Student: The target is a DUF503 domain-containing protein from Syntrophomonadaceae, or possibly one domain of it, and the binder is a nanobody.

Target: MEVIIMYILYGSANIYLPYSSSLKDKRKIIQSIIARIRKRFNISIAEVEFNDLRQRGKLGFAAVAASYGEAELFLTSIKEVLDLHLDDIEITDFDYKILS

Starting nanobody: EVQLVESGGGLVEAGGSLRLSCVASGLISAIFAMAWFRQVPGQEREFVSHIRWSRGSTYYADSVKGRFTISRDNAKNAMYLQMNELKPDDTAVYYCAASSIATRRGDIESVYSFWGQGTQVTVSS

Here is the predicted structure of the unmutated complex.
Amino acid sequence: MEVIIMYILYGSANIYLPYSSSLKDKRKIIQSIIARIRKRFNISIAEVEFNDLRQRGKLGFAAVAASYGEAELFLTSIKEVLDLHLDDIEITDFDYKILS
Amino acid sequence: EVQLVESGGGLVEAGGSLRLSCVASGLISAIFAMAWFRQVPGQEREFVSHIRWSRGSTYYADSVKGRFTISRDNAKNAMYLQMNELKPDDTAVYYCAASSIATRRGDIESVYSFWGQGTQVTVSS
Repeated sequence: MEVIIMYILYGSANIYLPYSSSLKDKRKIIQSIIARIRKRFNISIAEVEFNDLRQRGKLGFAAVAASYGEAELFLTSIKEVLDLHLDDIEITDFDYKILS
Repeated sequence: EVQLVESGGGLVEAGGSLRLSCVASGLISAIFAMAWFRQVPGQEREFVSHIRWSRGSTYYADSVKGRFTISRDNAKNAMYLQMNELKPDDTAVYYCAASSIATRRGDIESVYSFWGQGTQVTVSS
């Protein structure tokens, strides 16, 4: 029996938006983050929790990788994009798993 | 889940140099930043320097600017502190720290959830 080896990355990031004064303000920031993450790699990502709160959000993400190193590259890319937005957000929790 | 191991401390004459190392292991993909703090017995722990893990941006306390350099080697999951022109006032236990949150306030002790055991640096006159 052959064993098919692939890696599944999934996780979430809790986001605090201290300067957001409306859902429209939050949505603009969240969509910018999502678009930038998608630009480099084919990562599935969406706001999955706190959609009705103006100052909080939770991004859920998932991707299929051919190797553990590729999954780590996806993680690094996600973290780099979040770090670029630190003028607008804080990351209060970051959690992930890599399944094989 | 993150273990930090410092090395490189010791005794050095004033004006000399030391290089501290901190190697991270465990759930290292959760780290957003790493830092050095130092503590003299009987005093509060003092911020020295931090580095953002993904972007490599650095920040220094005024007391060490121009003399200390923080750097990283992501392939080795290591952070370094090059300490030049050491003064007796630099004598302290130096701690490596890491954070799983991202904030602009990387100089605040409470941001860091993971800490090493510390390494003694002693600068003699």

Where is the site?

Tutor: It spans a helical stretch of the target, L75 to D87, and a strand, E90 to Y96. Numbering is sequential along each chain, with no antibody scheme. All structures and outcomes here are predicted, not measured. Each round is compared with the baseline, the best design so far.

Student: What about T103F? The binder's T103, in CDR3, rests against the target's E90.

Tutor: It ranks lower, and the binder has no reliable placement. A bulky ring may be a poor neighbour for an acid.

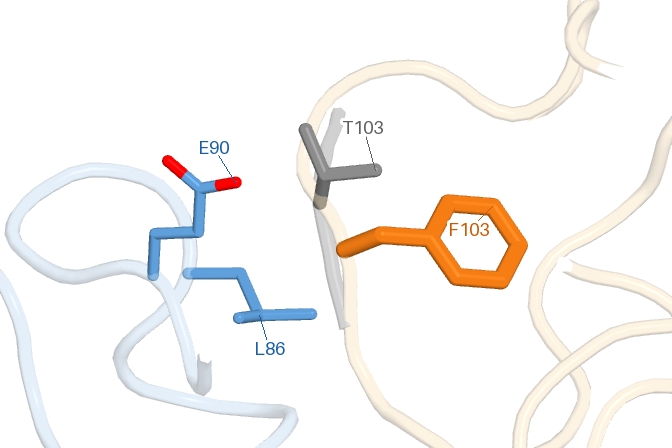
T103F near the target's L86 and E90, with the old side chain gray, the new one orange and target residues blue. Dashes in these pictures mark polar contacts in a single prediction; some don't hold up in repeat predictions, and the text doesn't count them.

Student: And A33G, in CDR1? The alanine makes no consistent target contact.

Tutor: The ranking is about level, so the baseline stays. The binding position is uncertain, leaving little to interpret.

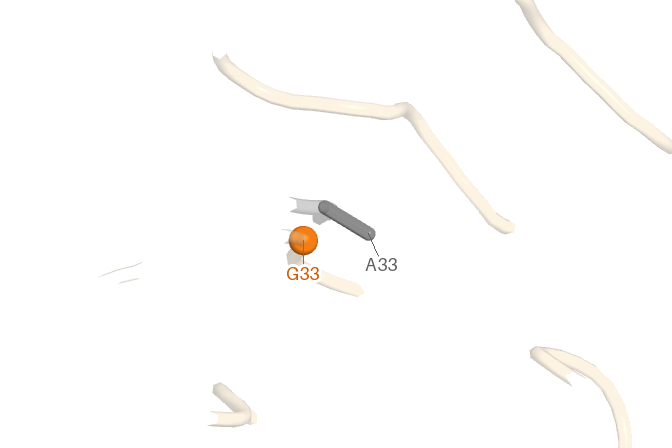
A33G, with no target residue close enough to draw.

Student: S100N changes a CDR3 serine that grazes the target's F94.

Tutor: That ranks higher and becomes the baseline. Asparagine also just grazes F94, so the contacts don't explain the gain.

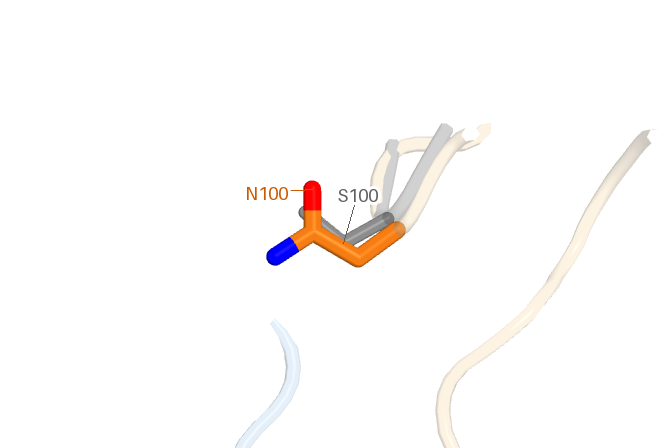
S100N, with no target residue near enough to show.

Student: In CDR1, F32 nestles against the target's K79, I91 and F94. How does F32Y fare?

Tutor: Far lower, with no dependable pose. The added hydroxyl may not fit this largely greasy spot.

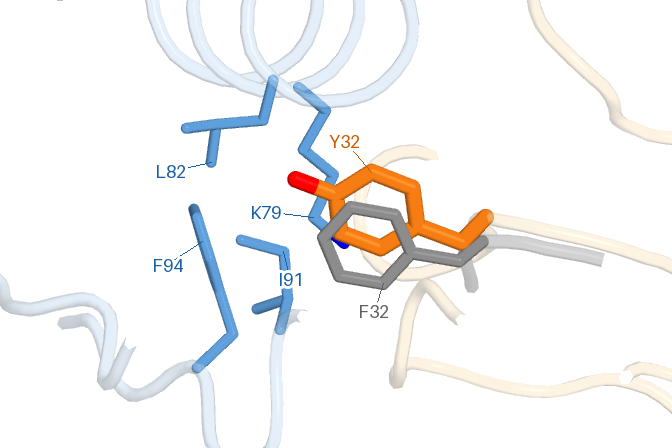
F32Y amid the target's K79, L82, I91 and F94.

Student: What of S54V, where CDR2 meets the target's E80?

Tutor: It ranks higher and is carried forward. Valine contacts K79, E80 and D83, probably covering the carbon stretches of these charged side chains better than serine can.

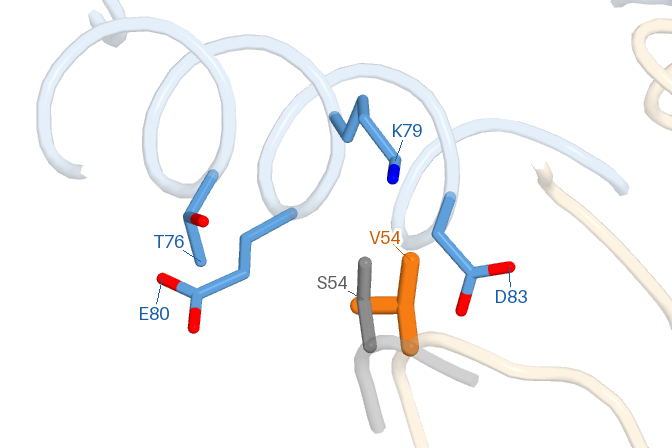
S54V beside the target's T76, K79, E80 and D83.

Student: Take I28L+I101F. I28 in CDR1 brushes the target's K79 and Y96, and I101 in CDR3 brushes its I91 and T92.

Tutor: The pair ranks lower. L28 brushes only K79, the larger F101 gains nothing, and the binder's L27 loses its packing against Y96. That loss may matter, but neither swap can be singled out.

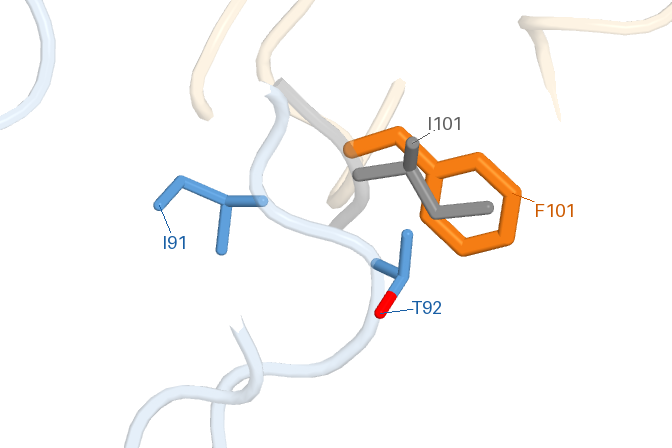
I101F near the target's I91 and T92.

Student: And F32L? In this baseline the ring touches the target's K79, L82, I91 and F94.

Tutor: The design ranks far lower and has no trustworthy placement. Leucine is greasy too, so shape and size seem to count.

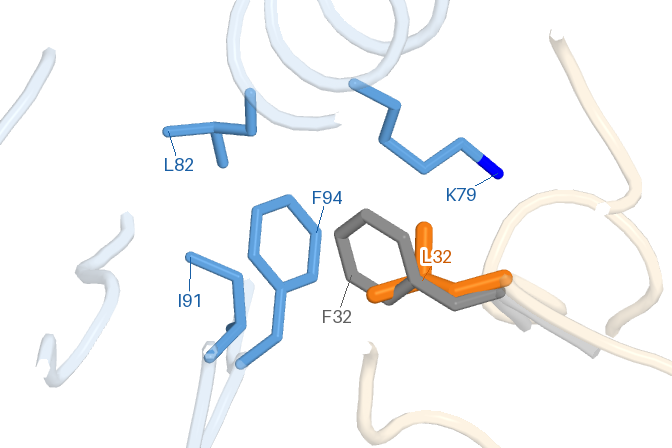
F32L among the target's K79, L82, I91 and F94.

Student: How about I28V+S29G? I28 skims the target's K79 and Y96, while S29 leans on Y96 and makes a backbone hydrogen bond to K79.

Tutor: Together they rank higher, and both join the baseline. V28 skims the same residues, and G29 makes backbone hydrogen bonds to both K79 and Y96, though the binder's F32 loses contact with I91. Glycine may let the loop settle closer, but this round cannot divide the credit.

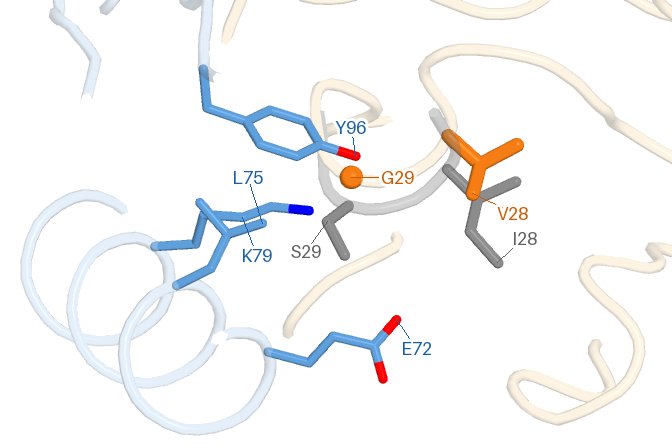
I28V+S29G with the target's E72, L75, K79 and Y96.

Student: N100 now hydrogen-bonds to the target's D93 and the backbone of F94. What does N100K do?

Tutor: It ranks higher, giving a new baseline. Lysine keeps the backbone bond, lies against F94 and forms salt bridges with D93 and D95. The binder's A30 also gains contact with F94, and its F32 regains I91. A long, positive side chain appears well matched to this acidic strand.

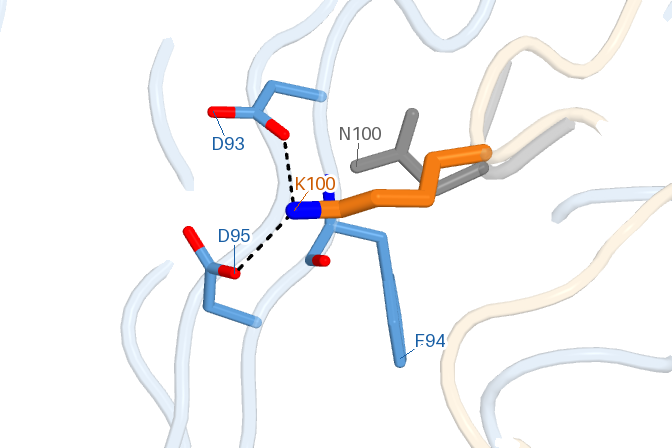
N100K facing the target's D93, F94 and D95.

Student: V28I restores isoleucine where valine lightly touches the target's K79 and Y96.

Tutor: The rank hardly moves, and valine stays. The light contacts persist, while the binder's K100 stops packing against F94. This suggests that G29 supplied most of the earlier pair's gain.

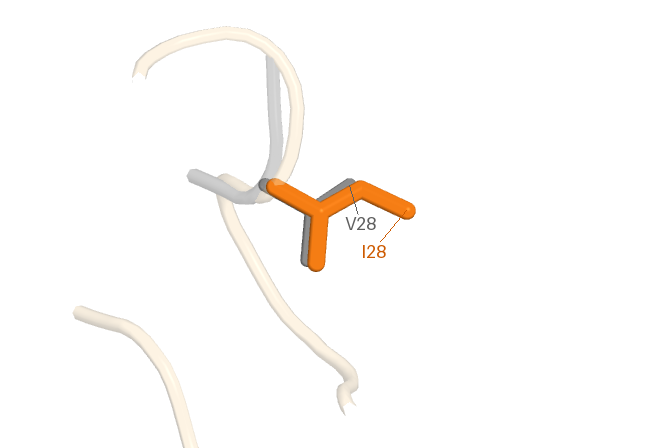
V28I, with no target residue within drawing distance.

Student: What about T103P? The threonine now both touches and hydrogen-bonds to the target's E90.

Tutor: It ranks far lower. Proline makes no lasting contact, and the binder's R104 loses its packing with L86 and its salt bridge to D87. Proline cannot donate a hydrogen bond and probably distorts the loop.

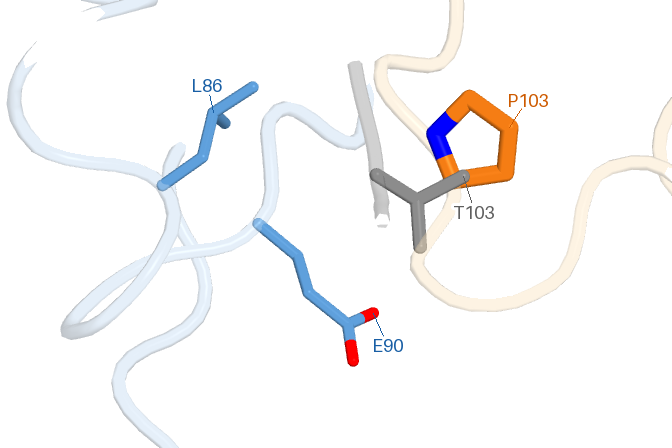
T103P by the target's L86 and E90.

Student: And I31L? This CDR1 residue makes a backbone hydrogen bond to the target's K79.

Tutor: It ranks about the same and isn't kept. The bond survives, and the binder's F32 picks up L82. A bond through the backbone presumably works with either side chain.

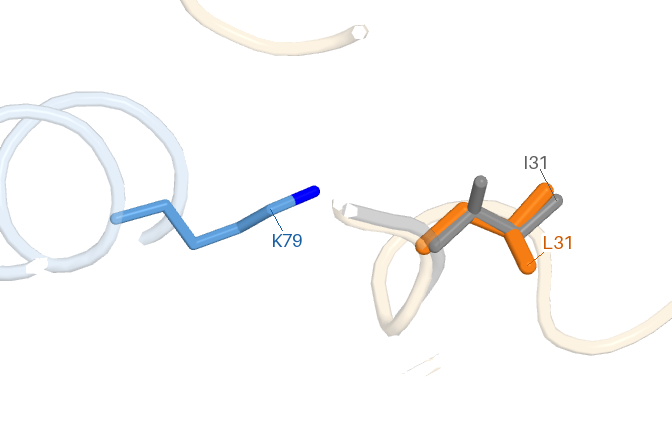
I31L next to the target's K79.

Student: Suppose they come together as I31L+T103P, at the residues bonded to the target's K79 and E90.

Tutor: The combination ranks far lower. L31 keeps its bond and the binder's R55 gains contact with L84, but P103 lets go of E90. The binder's R104 again loses L86 and D87, and its K100 loses the bond to F94. The single swaps point to proline as the cause.

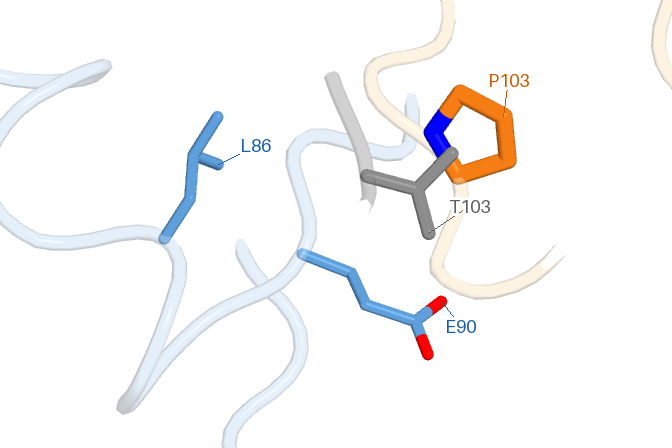
T103P, from the paired swap, near the target's L86 and E90.

Student: Consider R52K+R104I. R52 in CDR2 forms a salt bridge with the target's D83; R104 forms one with D87 and lies against L86.

Tutor: This ranks lower. K52 only grazes D83 and L86, while I104 keeps L86 but cannot pair with D87. Losing the bridges probably hurts, though each swap's share is unknown.

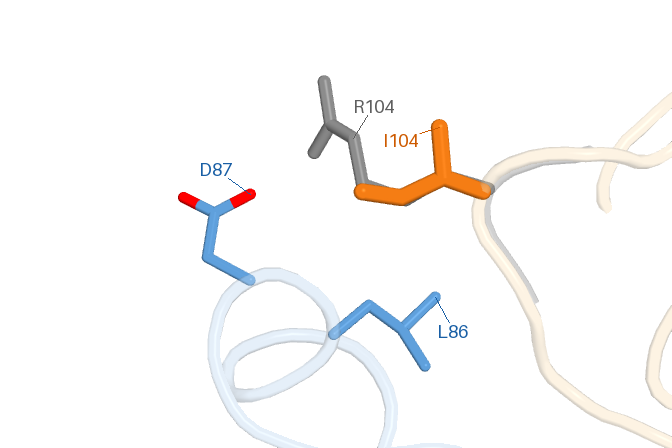
R104I alongside the target's L86 and D87.

Student: What happens with K100V, given lysine's hold on the target's D93, F94 and D95?

Tutor: The result ranks lower. Valine makes only glancing contact with I91, D93 and F94. The salt bridges and hydrogen bond vanish, supporting the idea that charge and reach matter here.

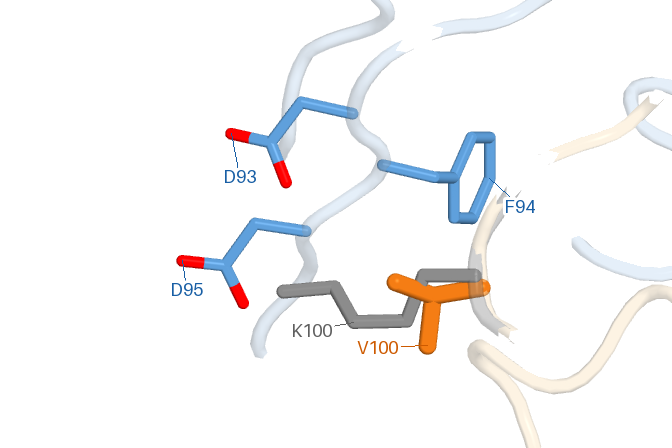
K100V opposite the target's D93, F94 and D95.

Student: R55, in CDR2, presses against the target's D83 and forms a salt bridge with it. And R55S?

Tutor: There is little change in rank, and arginine stays. Serine scarcely reaches D83, so this bridge looks dispensable, perhaps because the binder's R52 already pairs with that acid.

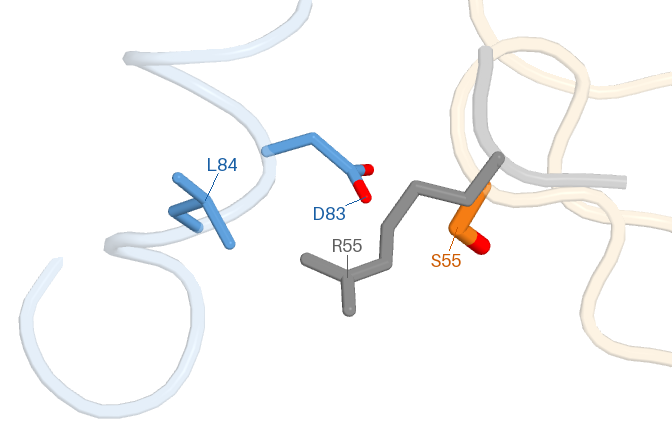
R55S near the target's D83 and L84.

Student: How does F32I do, in place of the ring against the target's K79, I91 and F94?

Tutor: It ranks far lower. Isoleucine keeps I91 and F94 but misses K79. The binder's K100 also loses its packing and hydrogen bond with F94, and its R104 loses L86. The ring seems to help seat CDR3 too.

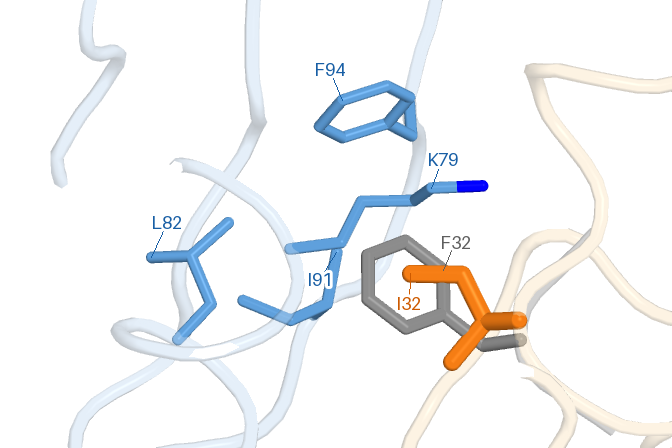
F32I with the target's K79, L82, I91 and F94.

Student: Then V54K+R55D? V54 covers the target's K79, E80 and D83, and R55 pairs with D83.

Tutor: Far lower is where that ranks. K54 keeps E80 and D83 but loses K79, D55 has no stable contact, and the binder's A102 and R104 both lose L86. Since serine is tolerated at 55, the lost bridge alone is an unlikely explanation. D55 may repel D83, or K54 may sit badly beside K79.

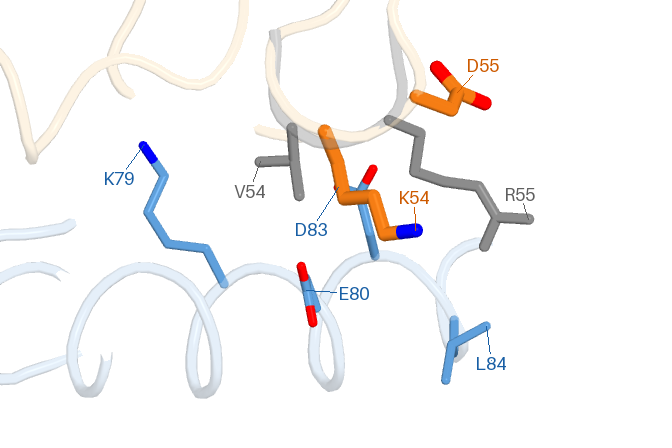
V54K+R55D by the target's K79, E80, D83 and L84.

Student: And F32E, replacing the ring that touches the target's K79, I91 and F94?

Tutor: It ranks far lower, with no credible pose. Even with K79 nearby, putting a charge against greasy residues is probably costly.

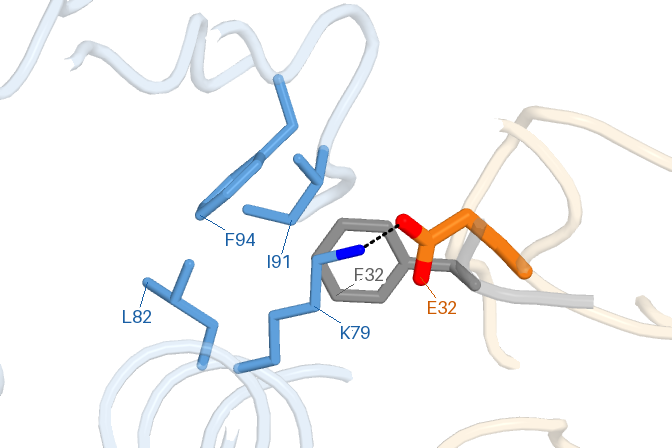
F32E amid the target's K79, L82, I91 and F94.

Student: Which design is best overall?

Tutor: The one carrying I28V+S29G+S54V+S100K. It ranks far higher than the start, and its interface is predicted with confidence.

Final nanobody: EVQLVESGGGLVEAGGSLRLSCVASGLVGAIFAMAWFRQVPGQEREFVSHIRWVRGSTYYADSVKGRFTISRDNAKNAMYLQMNELKPDDTAVYYCAASKIATRRGDIESVYSFWGQGTQVTVSS

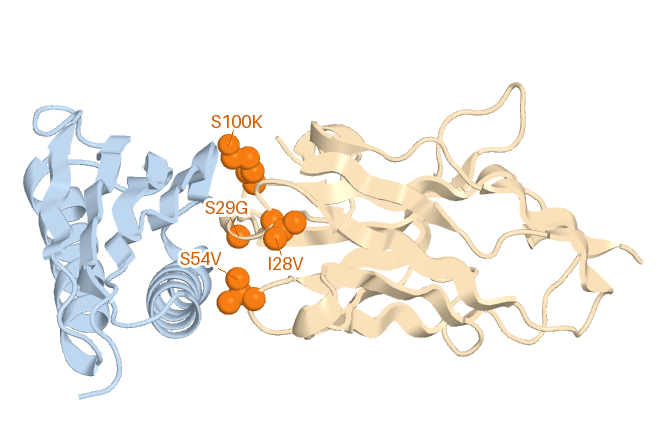
The final complex, with the target pale blue, the binder pale orange and side chains that differ from the start as orange spheres.

Student: So what does this target want from a binder?

Tutor: The predictions favor phenylalanine at binder position 32, against the target's K79, I91 and F94; tyrosine, leucine, isoleucine and glutamate all rank far lower. Along the target's strand, they favor lysine at 100 for D93 and D95, and threonine at 103 for E90. Between those, the binder's A102 pairs backbone to backbone with I91, though no swap tests it.

On the helical side, they favor a compact greasy valine at 54 and probably glycine at 29, whose backbone bonds to the target's K79 and Y96. The arginines at 52 and 104, facing D83 and D87, look worth keeping, although they are only tested together. Positions 28, 31 and 55 tolerate some change. Avoid replacing F32, putting proline or phenylalanine at 103, shortening 100 to valine, or combining lysine at 54 with aspartate at 55.